User: The target is Endonuclease I protein.

Target sequence: MEAYDAIKSILPRGAIIEYEPEKLKYVISYEYKPDFVVTLKDGRKIYIETKGAGRQFDDAVRRKMVAVKDQHPDKDIRIIFYRDADFGRRKKNGLKTRQSDWASKVGFPFTIREYKEDWFN

Starting minibinder: QMTEEEKEMQELKYNTARQFAKFLVKQGNLEGAITVLEQYLQNPQNIPEEYKQKAKEFLEEVKALQ

Modelled complex:
């Protein structure tokens, strides 16, 4: 509030000062590079992301994956996990979220360790 | 020194590239298999020497089938 009072004291007549009256949205763009792109004989592309656990699957990584999916709904992005690890805080039931639960909830097709043969039909 | 998590990620990346390349060879898509192995080898991350050598060998085997 000190800055508010300082500015107010020097305003010309008829000017007003308001504290936090509006929000201005801004955007910073980043690029995502999937680990593999598989191009099928019919020309379809499948974008493959491999994911480990721990720091390799932190909140920032998860937010990035969700943002990429939301902004590119026409891209077929799939995840291969090293294992179905727990992450984050324990829920009320005493269990942590599994990576498979997260992928299902967000809507990523996924496997553990291996691709599914039907991914390329 | 790589952490356990980094070792797991490197193993997964190699095994994924190997699995896709083997599948694509089985389907007769040699160009696709070459592309996947090259994508793996072009990664600027430190690829463990064992996986790098194995991937290069597999790439040469696939090229020889053309």
């Amino acid at each position: 509030m000190e800055a508010y009072d300082a500015i107010k004291s020097i305003l010309p007549r008829g000017a007003i000062i308001e504290y936090e009256p509006e929000k201005l949205k801004y955007v910073i763009s980043y690029e995502y590079k999937p680990d593999f792109v598989v191009t099928l004989k019919d020309g379809r592309k499948i974008y493959i992301e491999t994911k480990g656990a721990g720091r390799q699957f932190d909140d920032a990584v998860r937010r990035k994956m969700v943002a990429v999916k939301d902004q590119h709904p026409d891209k077929d992005i799939r995840i291969i996990f090293y294992r179905d690890a727990d992450f984050g805080r324990r829920k009320k039931n005493g269990l942590k979220t599994r990576q498979s639960d997260w992928a299902s909830k967000v809507g990523f097709p996924f496997t553990i360790r291996e691709y599914k043969e039907d991914w390329f039909n | 020194q790589m952490t356990e998590e980094e070792k797991e990620m490197q193993e997964l990346k190699y095994n994924t590239a190997r699995q896709f390349a083997k599948f694509l060879v089985k389907q007769g898509n040699l160009e696709g298999a070459i592309t996947v192995l090259e994508q793996y080898l072009q990664n600027p991350q430190n690829i463990p020497e064992e996986y790098k050598q194995k991937a290069k060998e597999f790439l040469e085997e696939v090229k020889a089938l053309q």

All structures and binding changes here are computational predictions rather than experimental observations.

What does L12K do in the binder's first helix?

Advisor: It is predicted to diminish binding greatly. Leu12 nestles against the target's Thr50, Ile80, Phe81 and Tyr82, whereas the lysine variant cannot be placed reliably. Burying a charge in this largely hydrophobic patch is probably too costly. The starting design remains the template for further mutations.

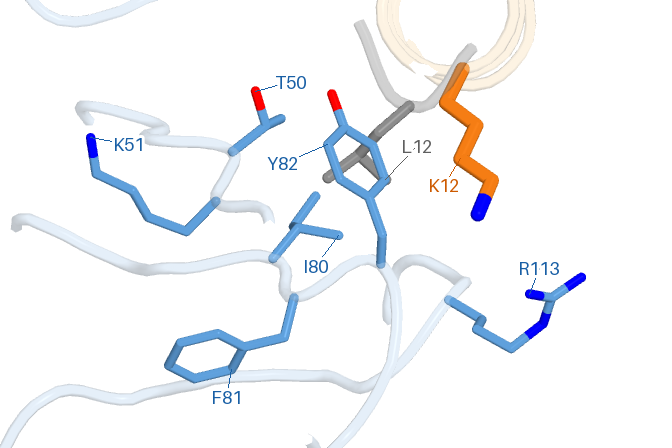
L12K beside target Thr50, Ile80, Phe81 and Tyr82, with the old side chain gray, the new one orange and target residues blue. Here and below, any dashes link polar atoms that lie close in one sampled model; a bond that most other predictions lack is treated as absent in the text.

User: What about E5Q with E8W, earlier in that helix?

Advisor: The modelled interface is about as good as before, and the template stays. Position 5 only grazes the target either way. Trp8 keeps Glu8's contact with target Tyr82 but gives up its salt bridge to Arg83. Binder Glu11 also leaves Tyr82, while Met9 shifts from Gln56 toward Thr50, Lys51 and Gly52. Gains and losses may cancel.

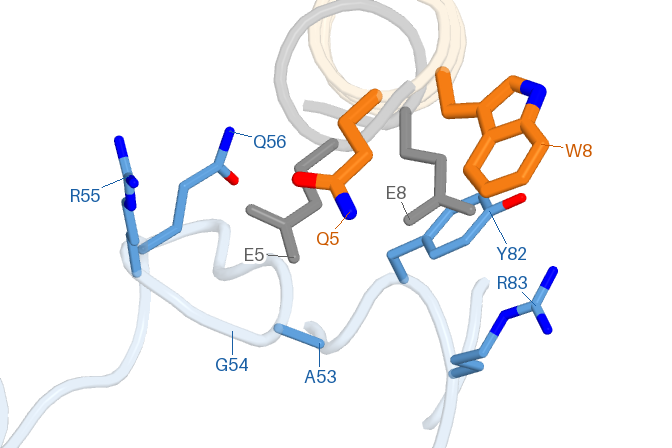
E5Q and E8W near target Ala53, Tyr82 and Arg83.

User: And T35S, in the second helix?

Advisor: This variant is expected to be a much stronger binder and becomes the template. Neither threonine nor serine holds a steady contact with the target, so the effect seems indirect. Binder Leu24 now meets target Val38, and binder Asn29 hydrogen-bonds to the backbone of Thr39. Perhaps the smaller side chain lets the helices settle differently.

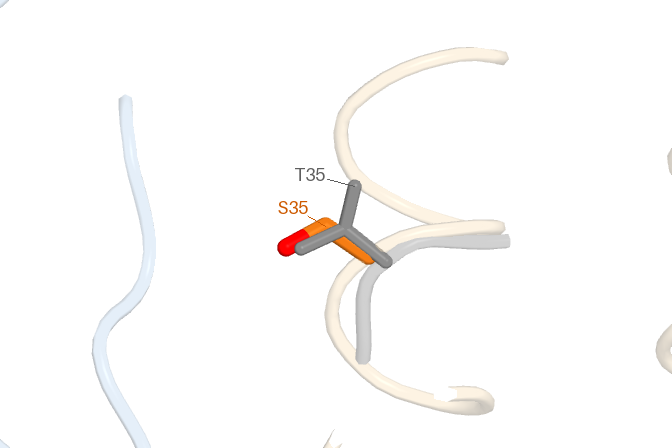
T35S, with no target residue close enough to be drawn.

User: How do M9L and K13R fare together?

Advisor: The modelled interface improves, and both are carried forward. Leu9 retains methionine's contacts with target Thr50, Lys51 and Gln56, though not Gly52. Arg13 preserves the salt bridge to target Asp35 and also rests against Thr50, while binder Leu12 gains contact with Arg113. Leucine's lower flexibility or arginine's broader charged group could help, but their effects cannot be separated.

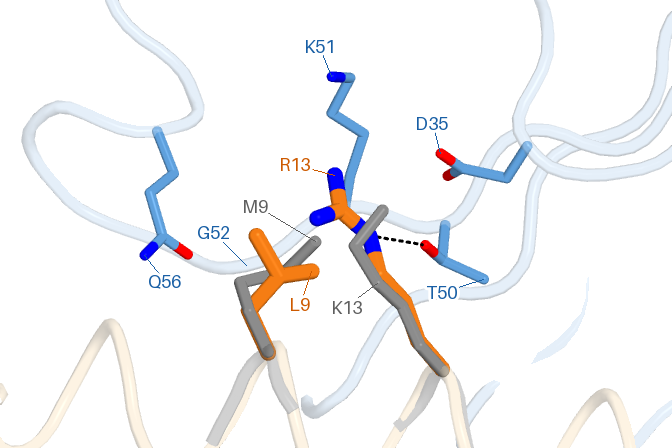
M9L and K13R with target Asp35, Thr50, Lys51 and Gln56.

User: What happens with E5D and Y40M, one in each helix?

Advisor: They are predicted to diminish binding and are dropped. Asp5 keeps the backbone hydrogen bond to target Gln56 and even adds a salt bridge to Arg83. Met40 still touches target Phe36, but a flexible chain may fit that ring less well than tyrosine does. The contacts alone do not explain the decline.

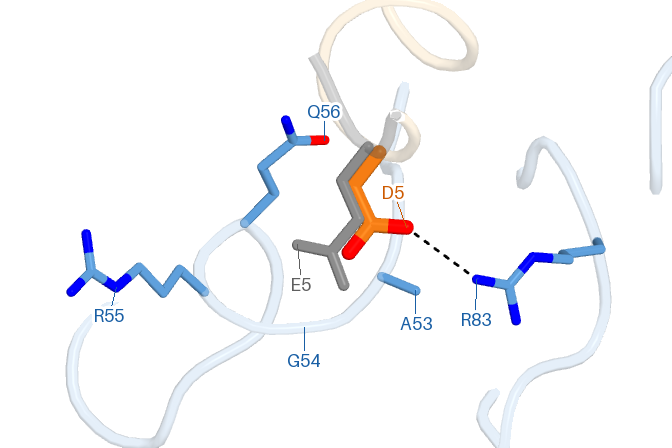
E5D near target Gln56 and Arg83.

User: And E11I alone?

Advisor: Predicted binding is essentially unchanged, so the template keeps Glu11. Isoleucine still lies against target Tyr82 but loses the hydrogen bond to it and the salt bridge to Arg113. Those polar links appear dispensable, perhaps because water competes for them.

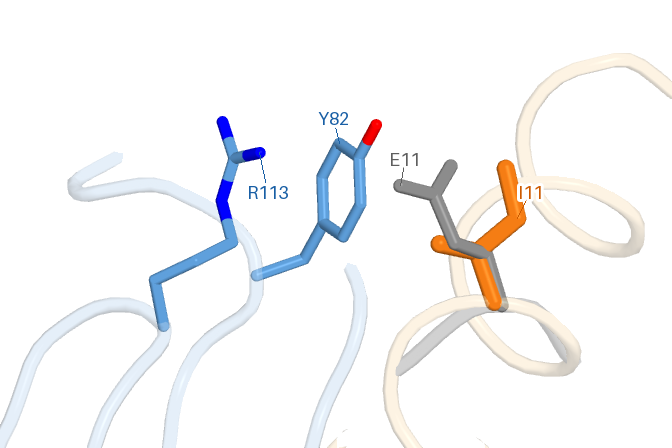
E11I beside target Tyr82 and Arg113.

User: What about L12M with the loop mutation N43D?

Advisor: The modelled interface deteriorates sharply, and neither is kept. Met12 occupies leucine's patch but loses target Arg113. Binder Leu9 also lets go of Thr50 and Lys51, and Glu11 loses its hydrogen bond to Tyr82, although binder Gln27 gains one to Asn121. Asn43 only brushes target Asp35, which Asp43 might repel. Either altered shape or added charge could be responsible.

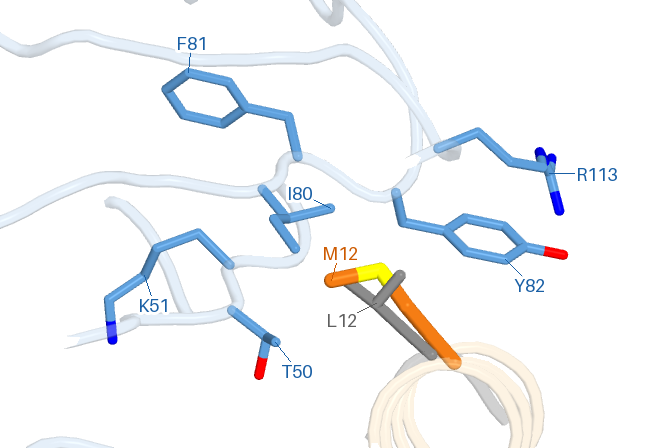
L12M with target Thr50, Ile80, Phe81, Tyr82 and Arg113.

User: How does E6Y with V36I turn out?

Advisor: A weaker binder is expected, so the template stands. Position 6 hardly reaches target Gln56 with either side chain. Ile36 keeps valine's contact with target Phe36 and extends to Val38, but binder Leu24 loses Val38 and Asn29 loses Lys41. The extra bulk may crowd out existing contacts, though the tyrosine could also contribute.

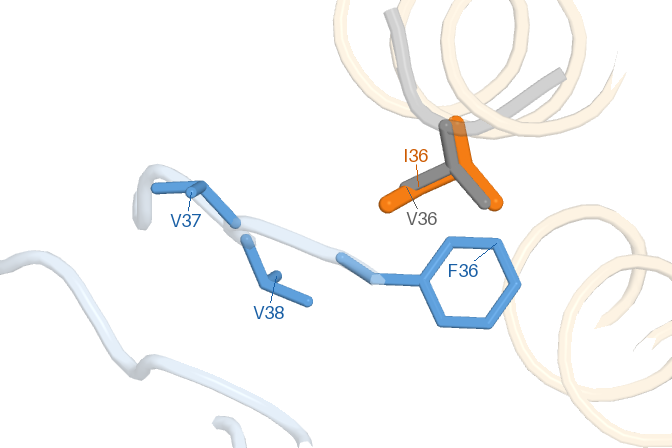
V36I against target Phe36, Val37 and Val38.

User: And E5I with R13N?

Advisor: This pair is predicted to diminish binding substantially and is set aside. Ile5 trades the backbone hydrogen bond to target Gln56 for side-by-side contact with Ala53 and Gln56. Short, neutral Asn13 hydrogen-bonds to Thr50 but forfeits the salt bridge to Asp35. Losing that charge pair is a plausible cause, though it is not tested alone.

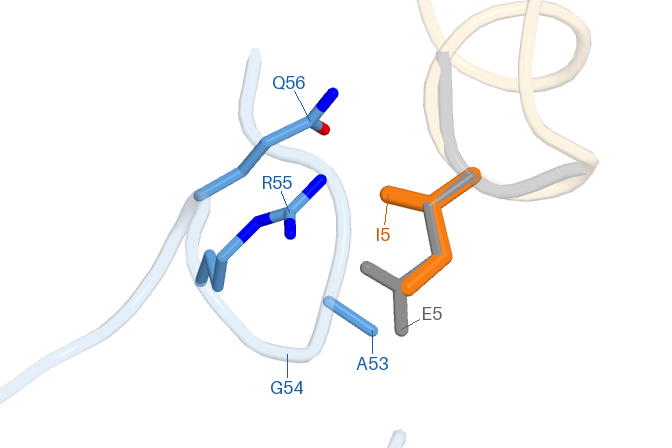
E5I near target Ala53, Gly54, Arg55 and Gln56.

User: What do E11P and V36S do?

Advisor: The modelled interface deteriorates severely, with no dependable placement of the binder, and both are discarded. Since isoleucine is tolerated at position 11, losing Glu11's polar links to target Tyr82 and Arg113 is unlikely to explain it. Proline may disrupt the first helix, while serine removes Val36's hydrophobic surface beside target Phe36.

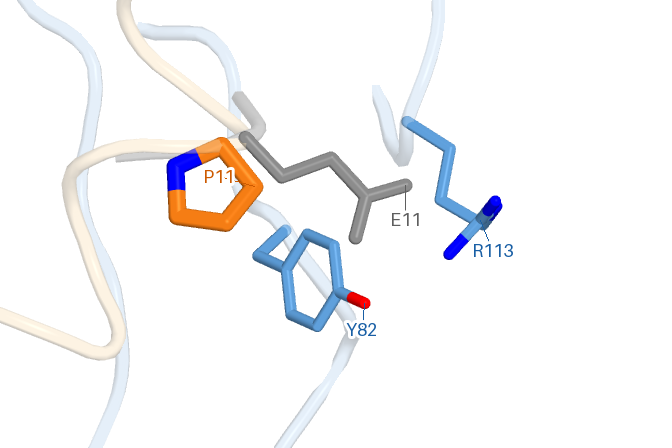
E11P beside target Tyr82 and Arg113.

User: What about Y40W alone?

Advisor: It is expected to be a far weaker binder, so Tyr40 stays. Tryptophan still meets target Phe36, and binder Phe20 now does too. However, Phe20 loses target Ile80, binder Arg13 loses Thr50, and binder Phe23 loses Glu117. The larger ring seems to push the first helix out of position.

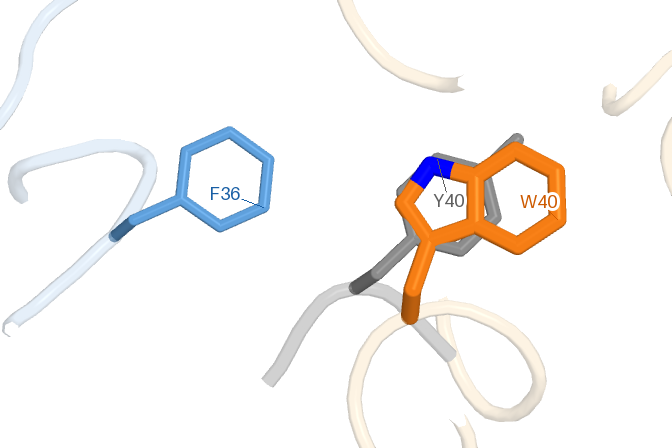
Y40W next to target Phe36.

User: And E5Q with T16Q?

Advisor: Predicted binding diminishes steeply, leaving the template as it is. Gln5 loses the backbone hydrogen bond to target Gln56. Gln16 abandons threonine's contacts with Phe36 and Thr50, reaching instead to Ile80 and the backbone of Arg113. Binder Glu11 and Gln19 slip off Tyr82 and Glu114, respectively. E5Q appears in an earlier neutral pair, so the long polar side chain at position 16 is the likelier cause.

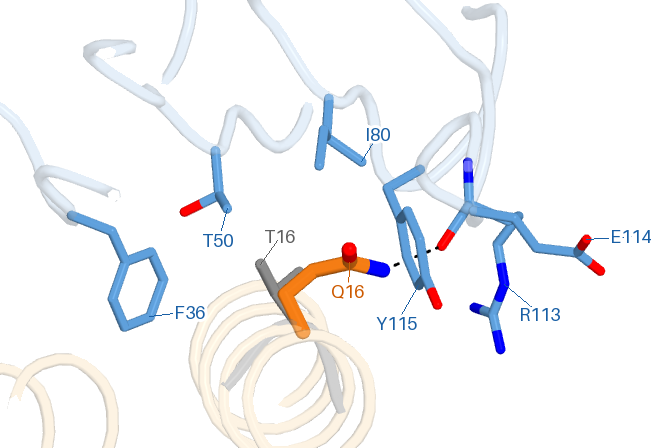
T16Q among target Phe36, Thr50, Ile80 and Arg113.

User: How about E11T with F20Y?

Advisor: The modelled interface deteriorates markedly, and the pair is dropped. Thr11 touches target Tyr82 without glutamate's polar links, much as the tolerated isoleucine does. Tyr20 keeps target Val38 and Phe120 but loses Ile48, Ile80 and Tyr115. Its hydroxyl probably suits this hydrophobic pocket poorly, although the threonine may share the blame.

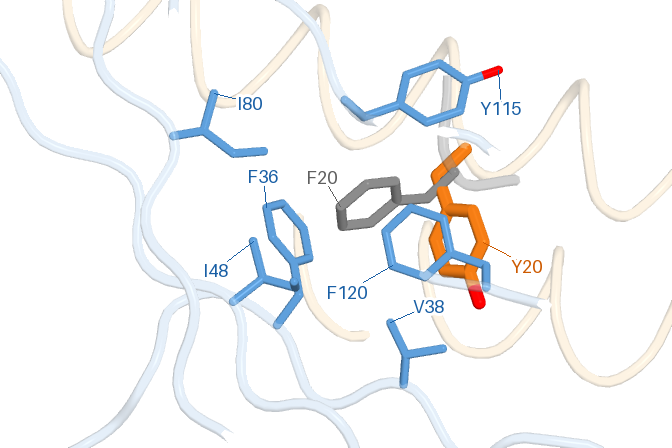
F20Y with target Val38, Ile48, Ile80, Tyr115 and Phe120.

User: What happens with F23R in the first helix and N29D in the following loop?

Advisor: They are predicted to boost binding, and both join the template. Arg23 preserves phenylalanine's contacts with target Tyr115, Glu117 and Phe120 while adding a salt bridge to Glu117. Binder Gln19 gains a hydrogen bond to Tyr115's backbone, and Phe20 reaches Trp119. Asp29 loses asparagine's links to the Thr39 backbone and Lys41. Arginine's long stem and charged tip plausibly suit this mixed aromatic and acidic surface, but no variant isolates it.

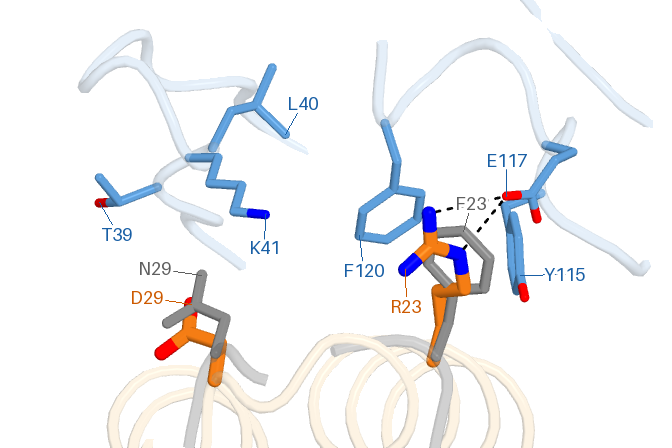
F23R and N29D with target Thr39, Lys41, Tyr115, Glu117 and Phe120.

User: And E6N with F20Q?

Advisor: A much weaker binder is expected, with no trustworthy binding position, so neither is retained. Glu6 merely skims target Gln56, whereas Phe20 fills the pocket lined by Val38, Ile48, Ile80, Tyr115, Trp119 and Phe120. As with tyrosine, putting a polar group there is the likely problem.

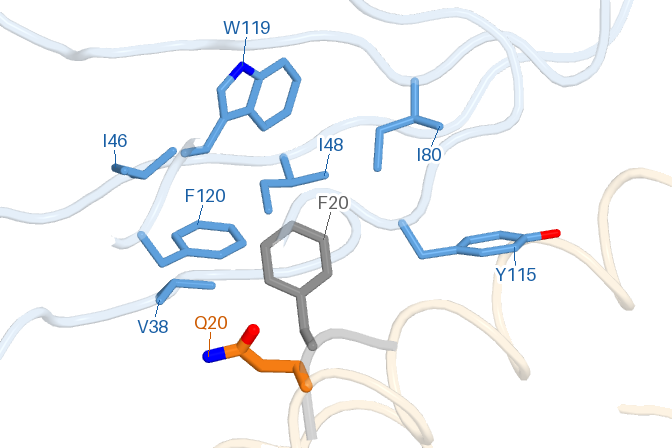
F20Q amid target Val38, Ile48, Ile80, Tyr115, Trp119 and Phe120.

User: What about E6W with E11S?

Advisor: The modelled interface holds roughly steady, and the template is unchanged. Trp6 makes fuller contact with target Gln56, and binder Glu5 and Leu9 pick up Gly54 and Gly52. Ser11 loses the hydrogen bond to Tyr82 and scarcely reaches it. These changes may offset each other, or simply matter little.

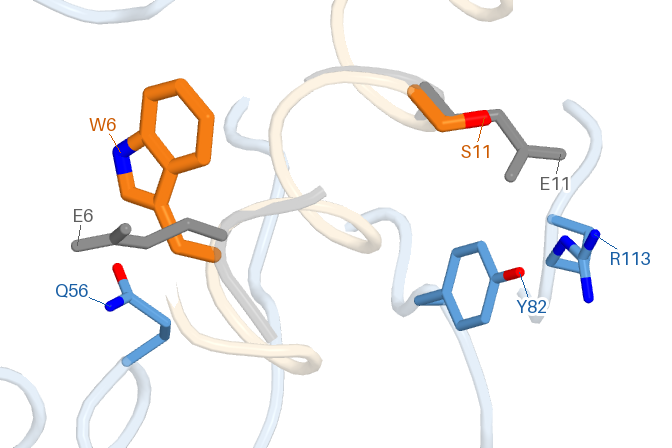
E6W and E11S near target Gln56, Tyr82 and Arg113.

User: Which design comes out best, and what does this target want?

Advisor: The best carries T35S, M9L, K13R, F23R and N29D. It has a confidently modelled interface and is expected to be a much stronger binder than the starting design.

Final sequence: QMTEEEKELQELRYNTARQFAKRLVKQGDLEGAISVLEQYLQNPQNIPEEYKQKAKEFLEEVKALQ

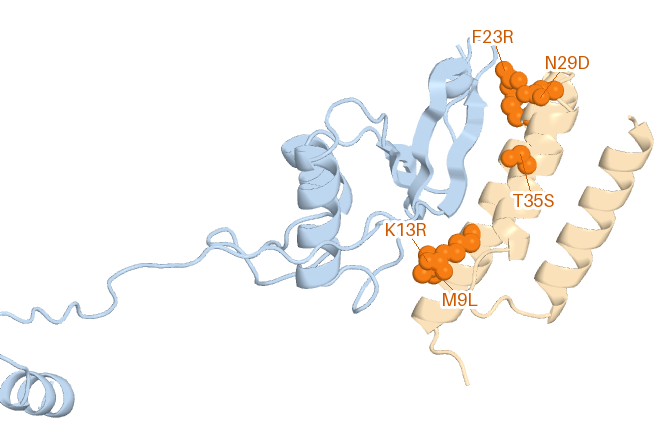
The final complex, with the target pale blue, the binder pale orange and side chains that differ from the start as orange spheres.

The predictions favor a first helix with well-fitted hydrophobic anchors: Leu12 against target Ile80, Phe81 and Tyr82, and Phe20 in the pocket around Ile48, Ile80 and Phe120. Between them, compact Thr16 suits target Phe36 and Thr50. On the flanks, they favor Leu9 near target Thr50, and positive charges at binder positions 13 and 23 facing Asp35 and Glu117, though this evidence comes from paired mutations.

In the second helix, they favor Val36 and Tyr40 against target Phe36, and serine at position 35, which apparently acts indirectly. Binder positions 8 and 11 seem more forgiving. The changes to avoid are charged or polar groups at the anchors, a long polar residue at position 16, extra bulk at position 40 and probably proline within the first helix.